Designing a Minibinder for a Pentapeptide Repeat Protein

A phenylalanine, set in a loop between a proline and a leucine, is the most distinctive residue of this site on a pentapeptide repeat-containing protein from Flavobacteriales. Neighboring strands supply charged and polar side chains. Every structure here is a computed model, and every binding outcome is a prediction drawn from such models, not a measurement.

Target sequence: MVTEHKTFENITFESLEKGLYEECVFKNCDFTAISLAFFKFENCTFKQCNLSNVSLNQTSLQDCEFEESKLTGINFQDVNPFLFGIDCINCDLSLTYFAENDLSRSNFRNCNFSDAQFLEVNAQGTNFSESNLKNTVFDQTNLSGAYLSGVTDLSIDITKNSVKKMRVDLDNLPGLLANFSLEIIA

Starting binder, 68 residues: RRNRRKYTAEELFDLFIVKVKTIINFFSDLYEKTGGNLSDEDLQDIADFLELIADDFGQLGELIEDSQ

Folding the sequences together gives this model.
Amino acid sequence: MVTEHKTFENITFESLEKGLYEECVFKNCDFTAISLAFFKFENCTFKQCNLSNVSLNQTSLQDCEFEESKLTGINFQDVNPFLFGIDCINCDLSLTYFAENDLSRSNFRNCNFSDAQFLEVNAQGTNFSESNLKNTVFDQTNLSGAYLSGVTDLSIDITKNSVKKMRVDLDNLPGLLANFSLEIIA
Amino acid sequence: RRNRRKYTAEELFDLFIVKVKTIINFFSDLYEKTGGNLSDEDLQDIADFLELIADDFGQLGELIEDSQ
């Protein structure tokens, strides 16, 4: 089943048939805790949607945009990696888990990543600008060339992650040395 | 027409390899969970996965054609 160029407003999962969605817009939809397993979304936009705790087992998200949406608690490890790419703007991604994902086609501006985890992720060149990174863990992750302008509560172990040319504000430099217990003097 | 849709040969090869690894991992994980004793739900998951793979390979074929 293929659905193209359709807008879905104020729906729940029961109204959504499994299939391919191309250039669709989802507005104010409640998909909390459902399974999107094997769904395929290409060039779709989700505006003010609640996708907290959805299951993404082999779900395709290709060039999808999320605006002012909740994606709290999502485990992205099992997403379909083929052409995976999401752009999140003003989204809540707290408590999310990324493992072995390729985020080089993804960007996150002004997002909440409180308590999120990135394990063995390719975030080369990924934009995290203006995002909240409180208690966010990066482990064995490639952040080379990533954009971290305006982020808050940054803490990255630079001995465990690739950070070449990672773009950080001056105020965030202490967060790159937190593991060394330095006393920083302004 | 988006310039982002043109892929280098290296990128196309990587997409292909990622797809093959995904297939191997899906069936390996399924076997580990079930021991080969597939329920009706497991069979439906296989059917759904195969449809997704067919769509992905069709898309990969289009990307290769567009990169010529």
């Amino acid at each position: 089943m293929v659905t193209e160029h359709k807008t879905f407003e104020n729906i729940t999962f029961e109204s959504l048939e499994k299939g391919l969605y191309e250039e669709c817009v989802f507005k104010n939809c409640d998909f909390t805790a459902i399974s999107l397993a094997f769904f395929k979304f290409e060039n779709c936009t989700f505006k003010q949607c609640n996708l907290s705790n959805v299951s993404l087992n082999q779900t395709s998200l290709q060039d999808c945009e999320f605006e002012e949406s909740k994606l709290t608690g999502i485990n992205f490890q099992d997403v379909n990696p083929f052409l995976f790419g999401i752009d999140c703007i003003n989204c809540d991604l707290s408590l999310t888990y990324f493992a072995e994902n390729d985020l080089s086609r993804s960007n996150f501006r002004n997002c909440n990543f409180s308590d999120a985890q990135f394990l063995e992720v390719n975030a080369q060149g990924t934009n995290f600008s203006e995002s909240n990174l409180k208690n966010t863990v990066f482990d064995q992750t490639n952040l080379s060339g990533a954009y971290l302008s305006g982020v808050t509560d940054l803490s990255i172990d630079i001995t465990k992650n690739s950070v070449k040319k990672m773009r950080v504000d001056l105020d965030n430099l202490p967060g790159l040395l937190a593991n060394f217990s330095l006393e920083i003097i302004a | 027409r988006r310039n982002r849709r043109k892929y280098t040969a290296e990128e196309l090869f990587d997409l292909f390899i990622v797809k093959v690894k995904t297939i191997i991992n899906f069936f390996s994980d399924l076997y580990e969970k079930t021991g080969g004793n597939l329920s009706d739900e497991d069979l439906q998951d296989i059917a759904d996965f195969l449809e997704l793979i067919a769509d992905d390979f069709g898309q990969l074929g289009e990307l290769i054609e567009d990169s010529q």

The binder meets the target mainly through two helices. Each candidate carries substitutions in the binder and is compared with the parent sequence, meaning the best design up to that point.

What happens with L52I and D55S together? In the second helix, Leu52 lies against the target's Lys40, Gln58 and Asn80, and Asp55 rests on Lys40. The candidate comes out ahead in the prediction and becomes the parent sequence. Ile52 now contacts the target's Phe38, and Ser55 hydrogen-bonds to Lys40. The binder's Gln59 also gains a hydrogen bond to the target's Glu42 while leaving Leu83. Better nonpolar packing and the added hydrogen bonds may both help, but neither substitution can be credited alone.

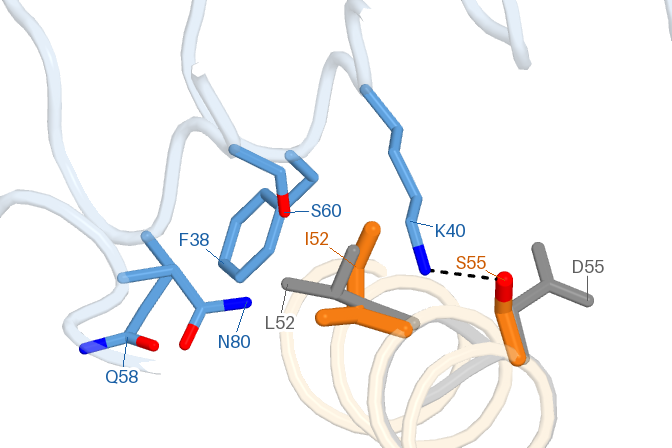
L52I and D55S near the target's Phe38, Lys40, Gln58 and Asn80, with old side chains gray, new ones orange and target residues blue. In every panel, a dashed line is a polar contact in that particular model; the text counts only contacts that most of the models share.

How does the binder respond to R2H with D56W? Arg2, in the N-terminal loop, grazes the target's Asn43, while Asp56 in the second helix forms a salt bridge with Lys40, hydrogen-bonds to Asn80 and touches Phe82. The calculation strongly disfavors this pair and finds no reliable binding arrangement. Replacing a well-connected carboxylate with a bulky indole is the likelier cause, though the substitutions come together.

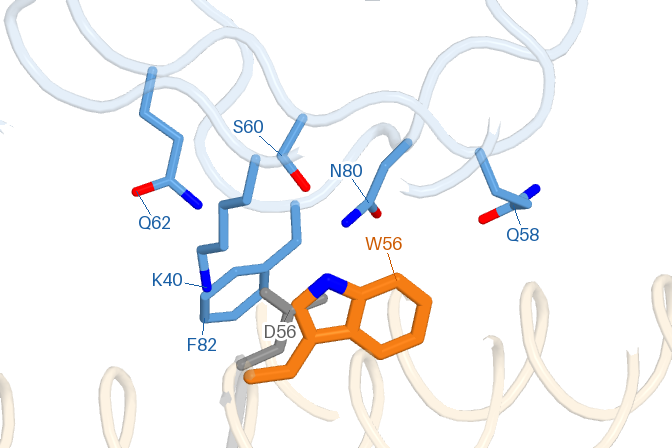
D56W, overlaid on the parent's pose, near the target's Lys40, Asn80 and Phe82.

What does L63Y do near the end of the second helix, where Leu63 touches the target's Leu83? It is predicted to diminish binding. Tyr63 keeps that contact and the binder's Tyr7 also settles against Leu83, but Gln59 loses its hydrogen bond to the target's Glu42. The larger ring may shift the helix enough to disturb this polar contact.

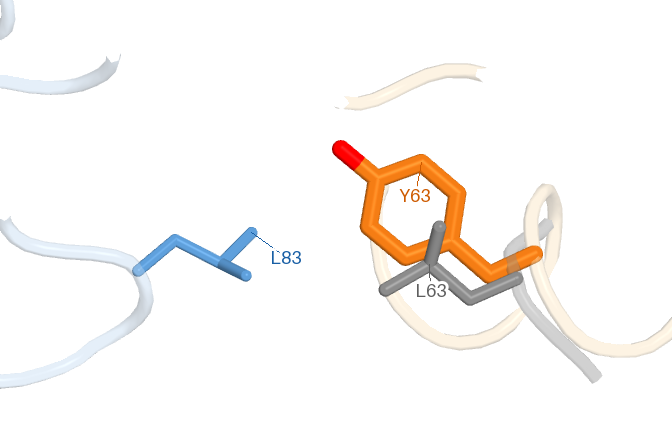
L63Y beside the target's Leu83.

What follows from combining D56K and L63V? Asp56 engages the target's Lys40, Asn80 and Phe82, and Leu63 meets Leu83. By the model, this candidate is far less likely to bind, and its position on the target is uncertain. A lysine facing the target's Lys40 would turn attraction into repulsion, although the shorter valine may contribute too.

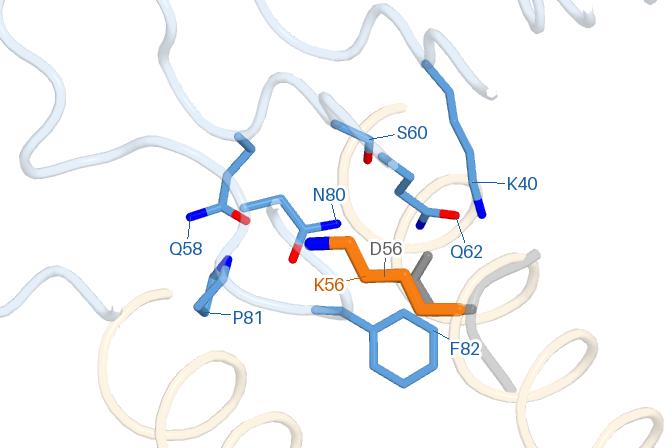
D56K, overlaid on the parent's pose, near the target's Lys40, Asn80 and Phe82.

What is the effect of R2K with F49Y? Arg2 brushes the target's Asn43, and Phe49 in the second helix sits against Phe38 and Gln58. The pair is predicted to be neutral, so the parent sequence stays. Lys2 has no persistent partner, and Tyr49 keeps the contacts of Phe49, suggesting that the shared ring does the packing and the hydroxyl adds little.

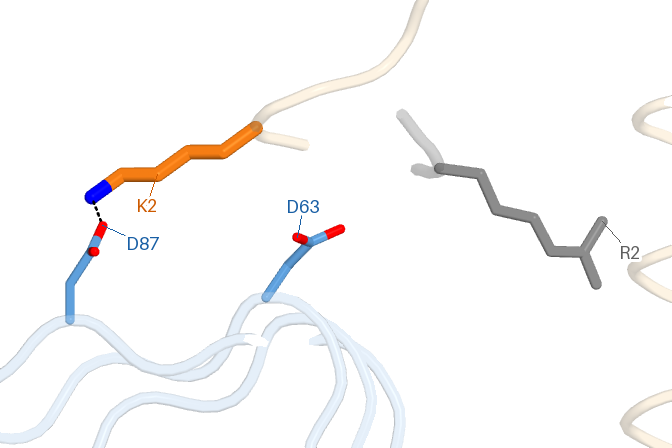
R2K, with the old binder overlaid on the new pose, and the target's Asp63 and Asp87.

How does Q59E fare? Gln59, in the second helix, hydrogen-bonds to the target's Lys40, Glu42 and Gln62 and leans on Phe82. The candidate comes out behind in the prediction. Glu59 forms a salt bridge with Lys40 and keeps Gln62 and Phe82, but places its negative charge near Glu42. Elsewhere, the binder's Leu15 leaves Phe82 and its Tyr7 settles on Leu83. A neutral amide can both donate and accept hydrogen bonds, which probably suits oppositely charged neighbors better than a carboxylate does.

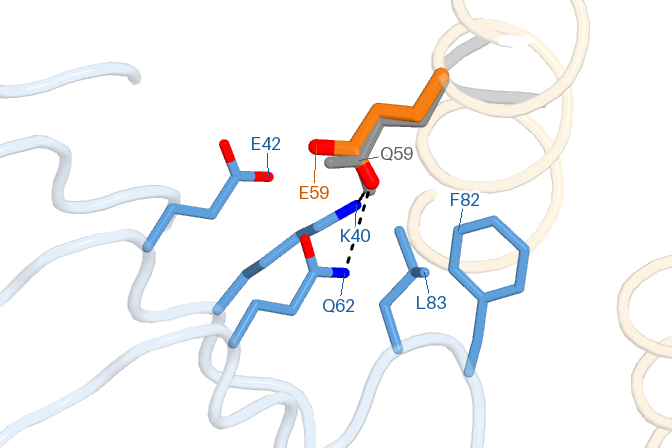
Q59E among the target's Lys40, Glu42, Gln62 and Phe82.

What about Y7F in the N-terminal loop? Tyr7 hydrogen-bonds to the target's Arg105 in the starting model, but in the parent sequence it only skims Leu83. The calculation shows no real preference, and Tyr7 is kept. Phe7 rests against Leu83, and the loss of the hydroxyl seems to cost nothing.

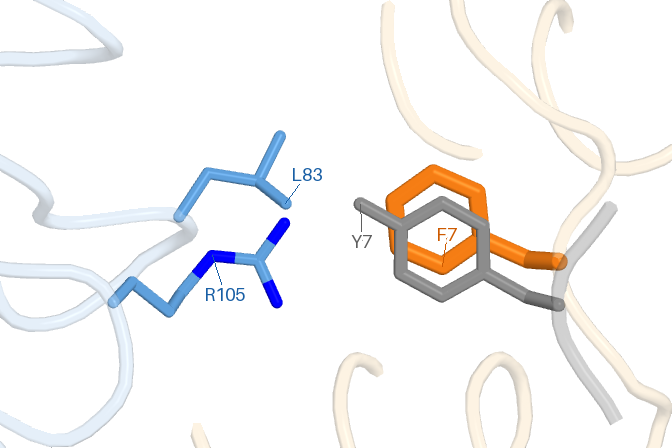
Y7F with the target's Leu83 and Arg105.

What results when F49G accompanies Q59H? Phe49 covers the target's Phe38 and Gln58, and Gln59 links to Lys40, Glu42 and Gln62 while touching Phe82. The combination is predicted to be severely deleterious, with no dependable placement of the binder. Glycine removes a packing ring and tends to destabilize helices, and histidine may not reproduce the amide's hydrogen bonds. Either could be responsible.

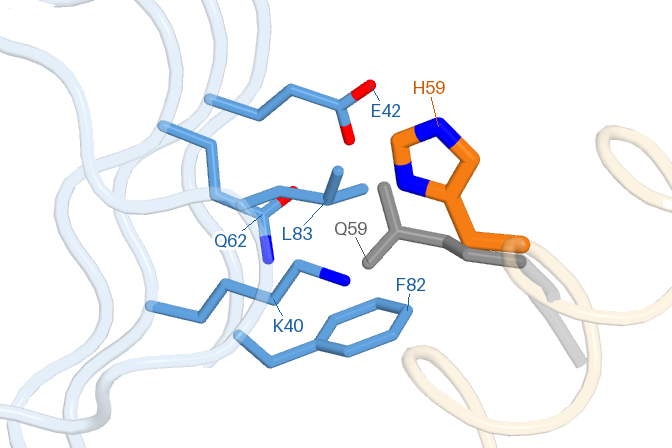
Q59H near the target's Lys40, Glu42, Gln62 and Phe82.

What does R1K change at the N-terminus, where the backbone of Arg1 hydrogen-bonds to the target's Asn43? Predicted binding is about the same, and the substitution is not adopted. Lys1 makes no lasting contact, so the original bond probably contributes little.

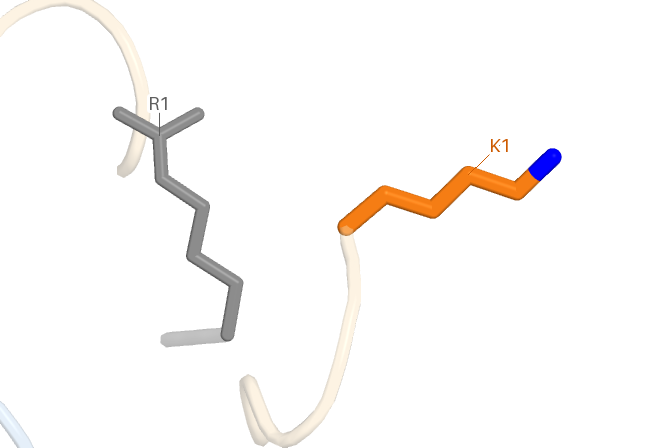
R1K, with the old binder overlaid on the new pose and no target residue close enough to draw.

How does R2K behave alone, given the light contact between Arg2 and the target's Asn43? The candidate draws level with the parent sequence in the prediction and does not replace it. Lys2 grazes the target's Glu23 instead, apparently exchanging one marginal contact for another.

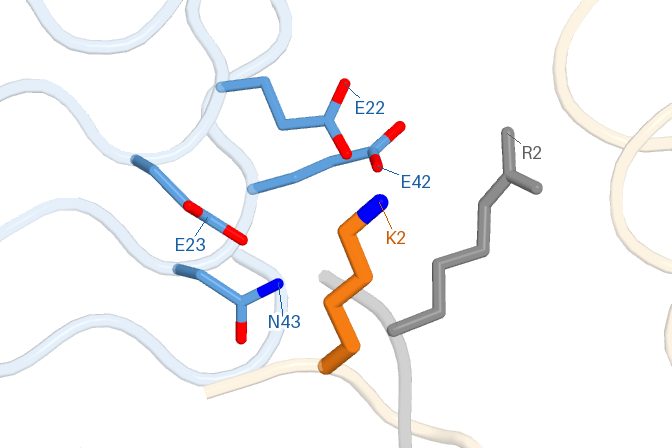
R2K near the target's Glu22, Glu23, Glu42 and Asn43.

What happens with Q59Y, which replaces the glutamine bonded to the target's Lys40, Glu42 and Gln62 and resting on Phe82? The candidate falls far behind in the prediction. Tyr59 lies against the target's Phe82 and Leu83, but the hydrogen bonds are gone. Extra nonpolar contact seems a poor exchange for them. As with Q59E, a side chain that cannot serve the whole polar cluster appears to fit less well.

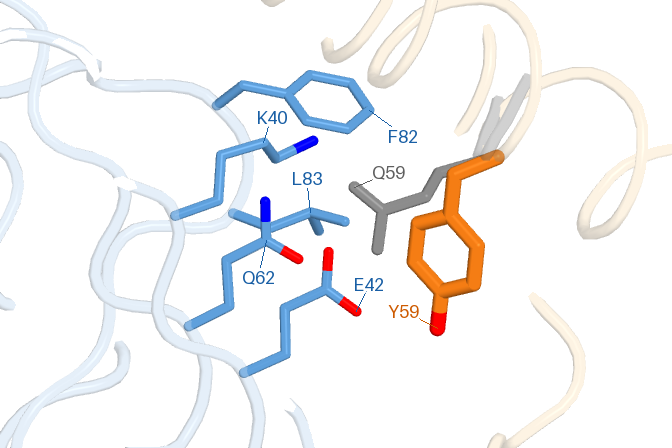
Q59Y with the target's Lys40, Glu42, Gln62, Phe82 and Leu83.

What does L15M do in the first helix, where Leu15 touches the target's Phe82 and Leu83? It is predicted to be neutral, and leucine remains. Met15 retains only Leu83, and the contacts do not explain why leaving Phe82 has no evident cost.

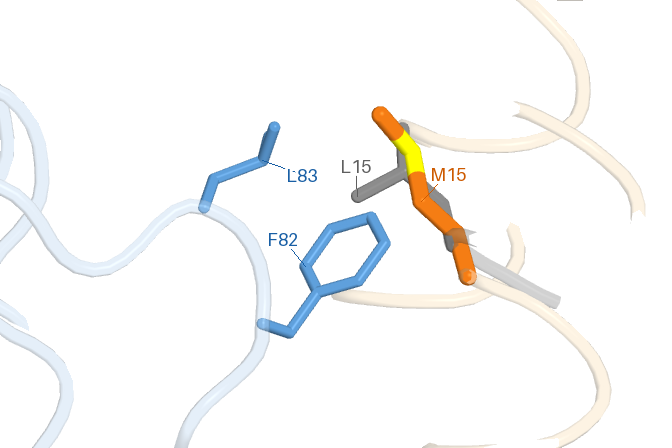
L15M beside the target's Phe82 and Leu83.

What comes of R2M, which removes the charge from a residue that grazes the target's Asn43? By the model, the binder is about as likely to bind as before, so Arg2 stays. Met2 brushes the same asparagine, suggesting that positive charge matters little here.

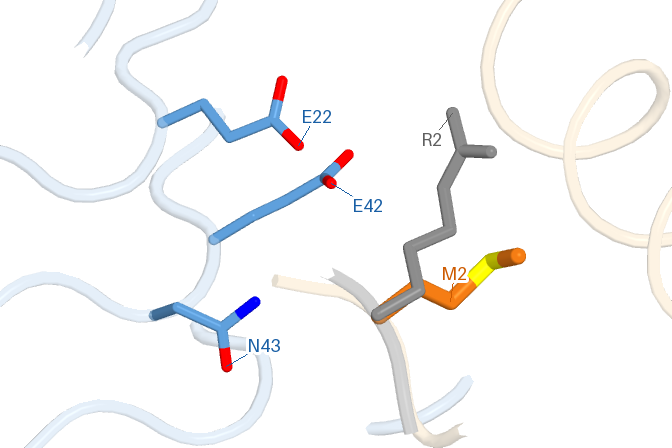
R2M near the target's Glu22, Glu42 and Asn43.

How do F49I and L60I perform together? Both lie in the second helix, with Phe49 on the target's Phe38 and Gln58, and Leu60 on Phe82. The calculation disfavors the candidate. Each isoleucine keeps its predecessor's partners, so the contacts offer no explanation. Branching close to the backbone may suit the helix less well, or the missing ring may loosen the fit.

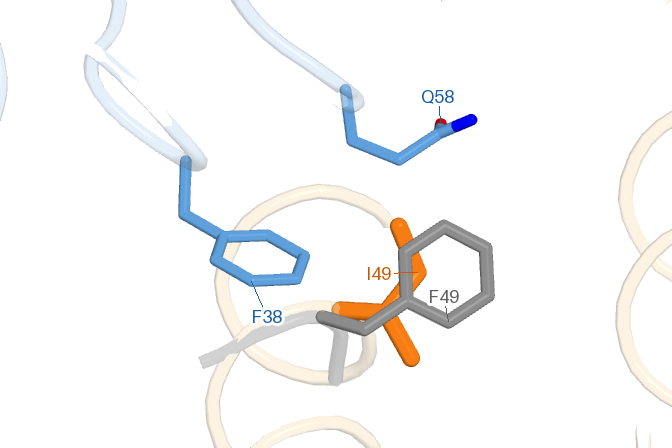
F49I against the target's Phe38 and Gln58.

What is the result of D56H alone, at the aspartate that pairs with the target's Lys40, bonds to Asn80 and touches Phe82? It is predicted to diminish binding sharply, and no trustworthy bound arrangement emerges. Histidine, like tryptophan and lysine, is larger than aspartate and lacks its negative charge. This single substitution supports the inference that losing Asp56 could account for the earlier D56W and D56K outcomes.

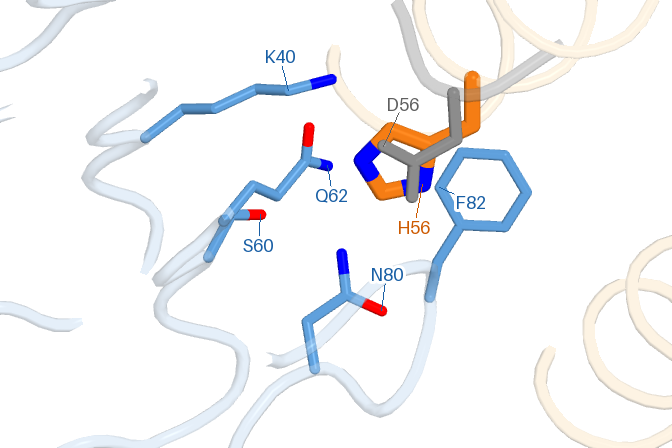
D56H, overlaid on the parent's pose, near the target's Lys40, Asn80 and Phe82.

What does pairing D45T with L63V do? Toward opposite ends of the second helix, Asp45 touches the target's Phe38 and Leu63 touches Leu83. The model rates this candidate less likely to bind. Thr45 stays on Phe38, but Val63 hardly reaches Leu83, which the binder's Gln59 now contacts. The binder's Leu15, Phe26 and Ser55 lose their packing against Phe82, Phe38 and Lys40, respectively. The interface seems to loosen broadly, and the effect cannot be assigned to either substitution.

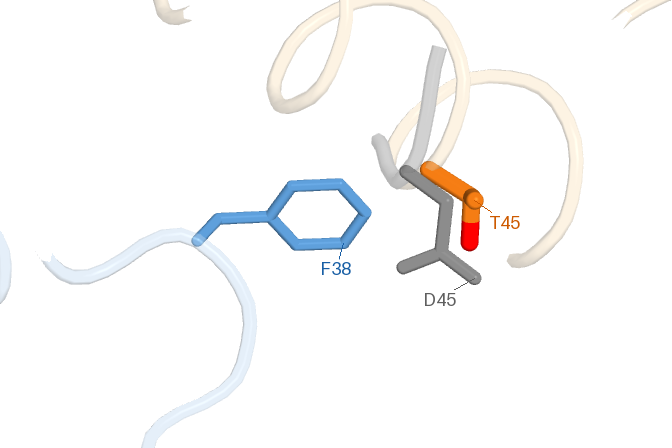
D45T beside the target's Phe38.

How does L63R affect a position whose leucine rests on the target's Leu83? The calculation strongly disfavors it. Arg63 still contacts Leu83 but brings a positive charge close to the target's Arg105, and repulsion is a plausible cause. Together with the tyrosine result, this suggests that merely touching Leu83 is not enough, and that size and charge matter too.

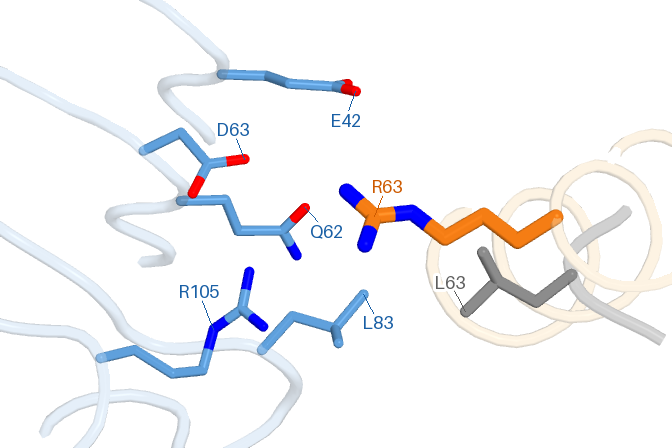
L63R near the target's Leu83 and Arg105, with Glu42, Gln62 and Asp63 also drawn.

What happens with K19I in the first helix, where Lys19 hydrogen-bonds to the target's Asn80 and lies on Phe82? It is predicted to boost binding and is carried forward. Ile19 gives up the hydrogen bond but stays on Phe82, which the binder's Val18 now touches as well. A nonpolar side chain probably covers this aromatic ring better than a charged lysine, which is costly to shield from water.

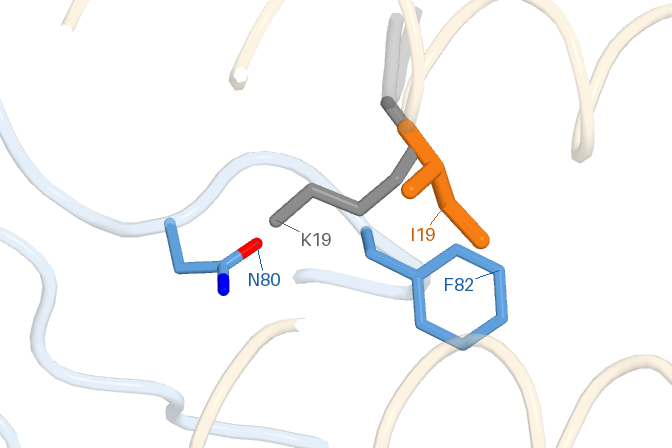
K19I with the target's Asn80 and Phe82.

The best design overall combines K19I, L52I and D55S. It comes out far ahead of the starting binder in the prediction, with a confidently modeled interface.

Final sequence: RRNRRKYTAEELFDLFIVIVKTIINFFSDLYEKTGGNLSDEDLQDIADFLEIIASDFGQLGELIEDSQ

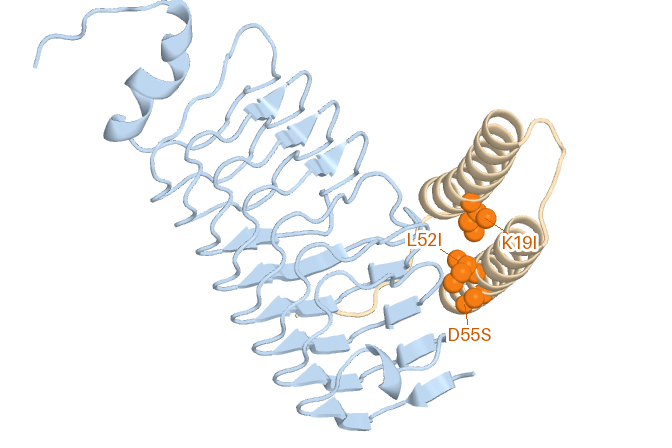
The final complex, with the target pale blue, the binder pale orange and side chains that differ from the start as orange spheres.

For this target, the predictions favor nonpolar cover over two patches, with closely matched polar residues between them. The target's Pro81, Phe82 and Leu83 are covered by the binder's Leu15, Val18, Ile19 and Thr22, and isoleucine is preferred to lysine at position 19. The target's Phe38 gathers the binder's Phe26, Asp45, Asp48, Phe49 and Ile52, with Asp48 also forming a salt bridge to the target's Lys18. An aromatic ring at binder position 49 appears suitable, whether phenylalanine or tyrosine.

Between the patches, the models favor aspartate at binder position 56 for the target's Lys40 and Asn80, and neutral glutamine at 59 for Lys40, Glu42 and Gln62. Serine at 55, introduced along with Ile52, adds a hydrogen bond to Lys40. Leucine remains the preferred choice at 63, although it is not among the final model's main contacts, while the substitutions tried alone in the N-terminal loop make little predicted difference. The calculations argue against bulky or positive residues at 56, an acid or a large ring at 59, and a large ring or a positive charge at 63, near the target's Leu83 and Arg105.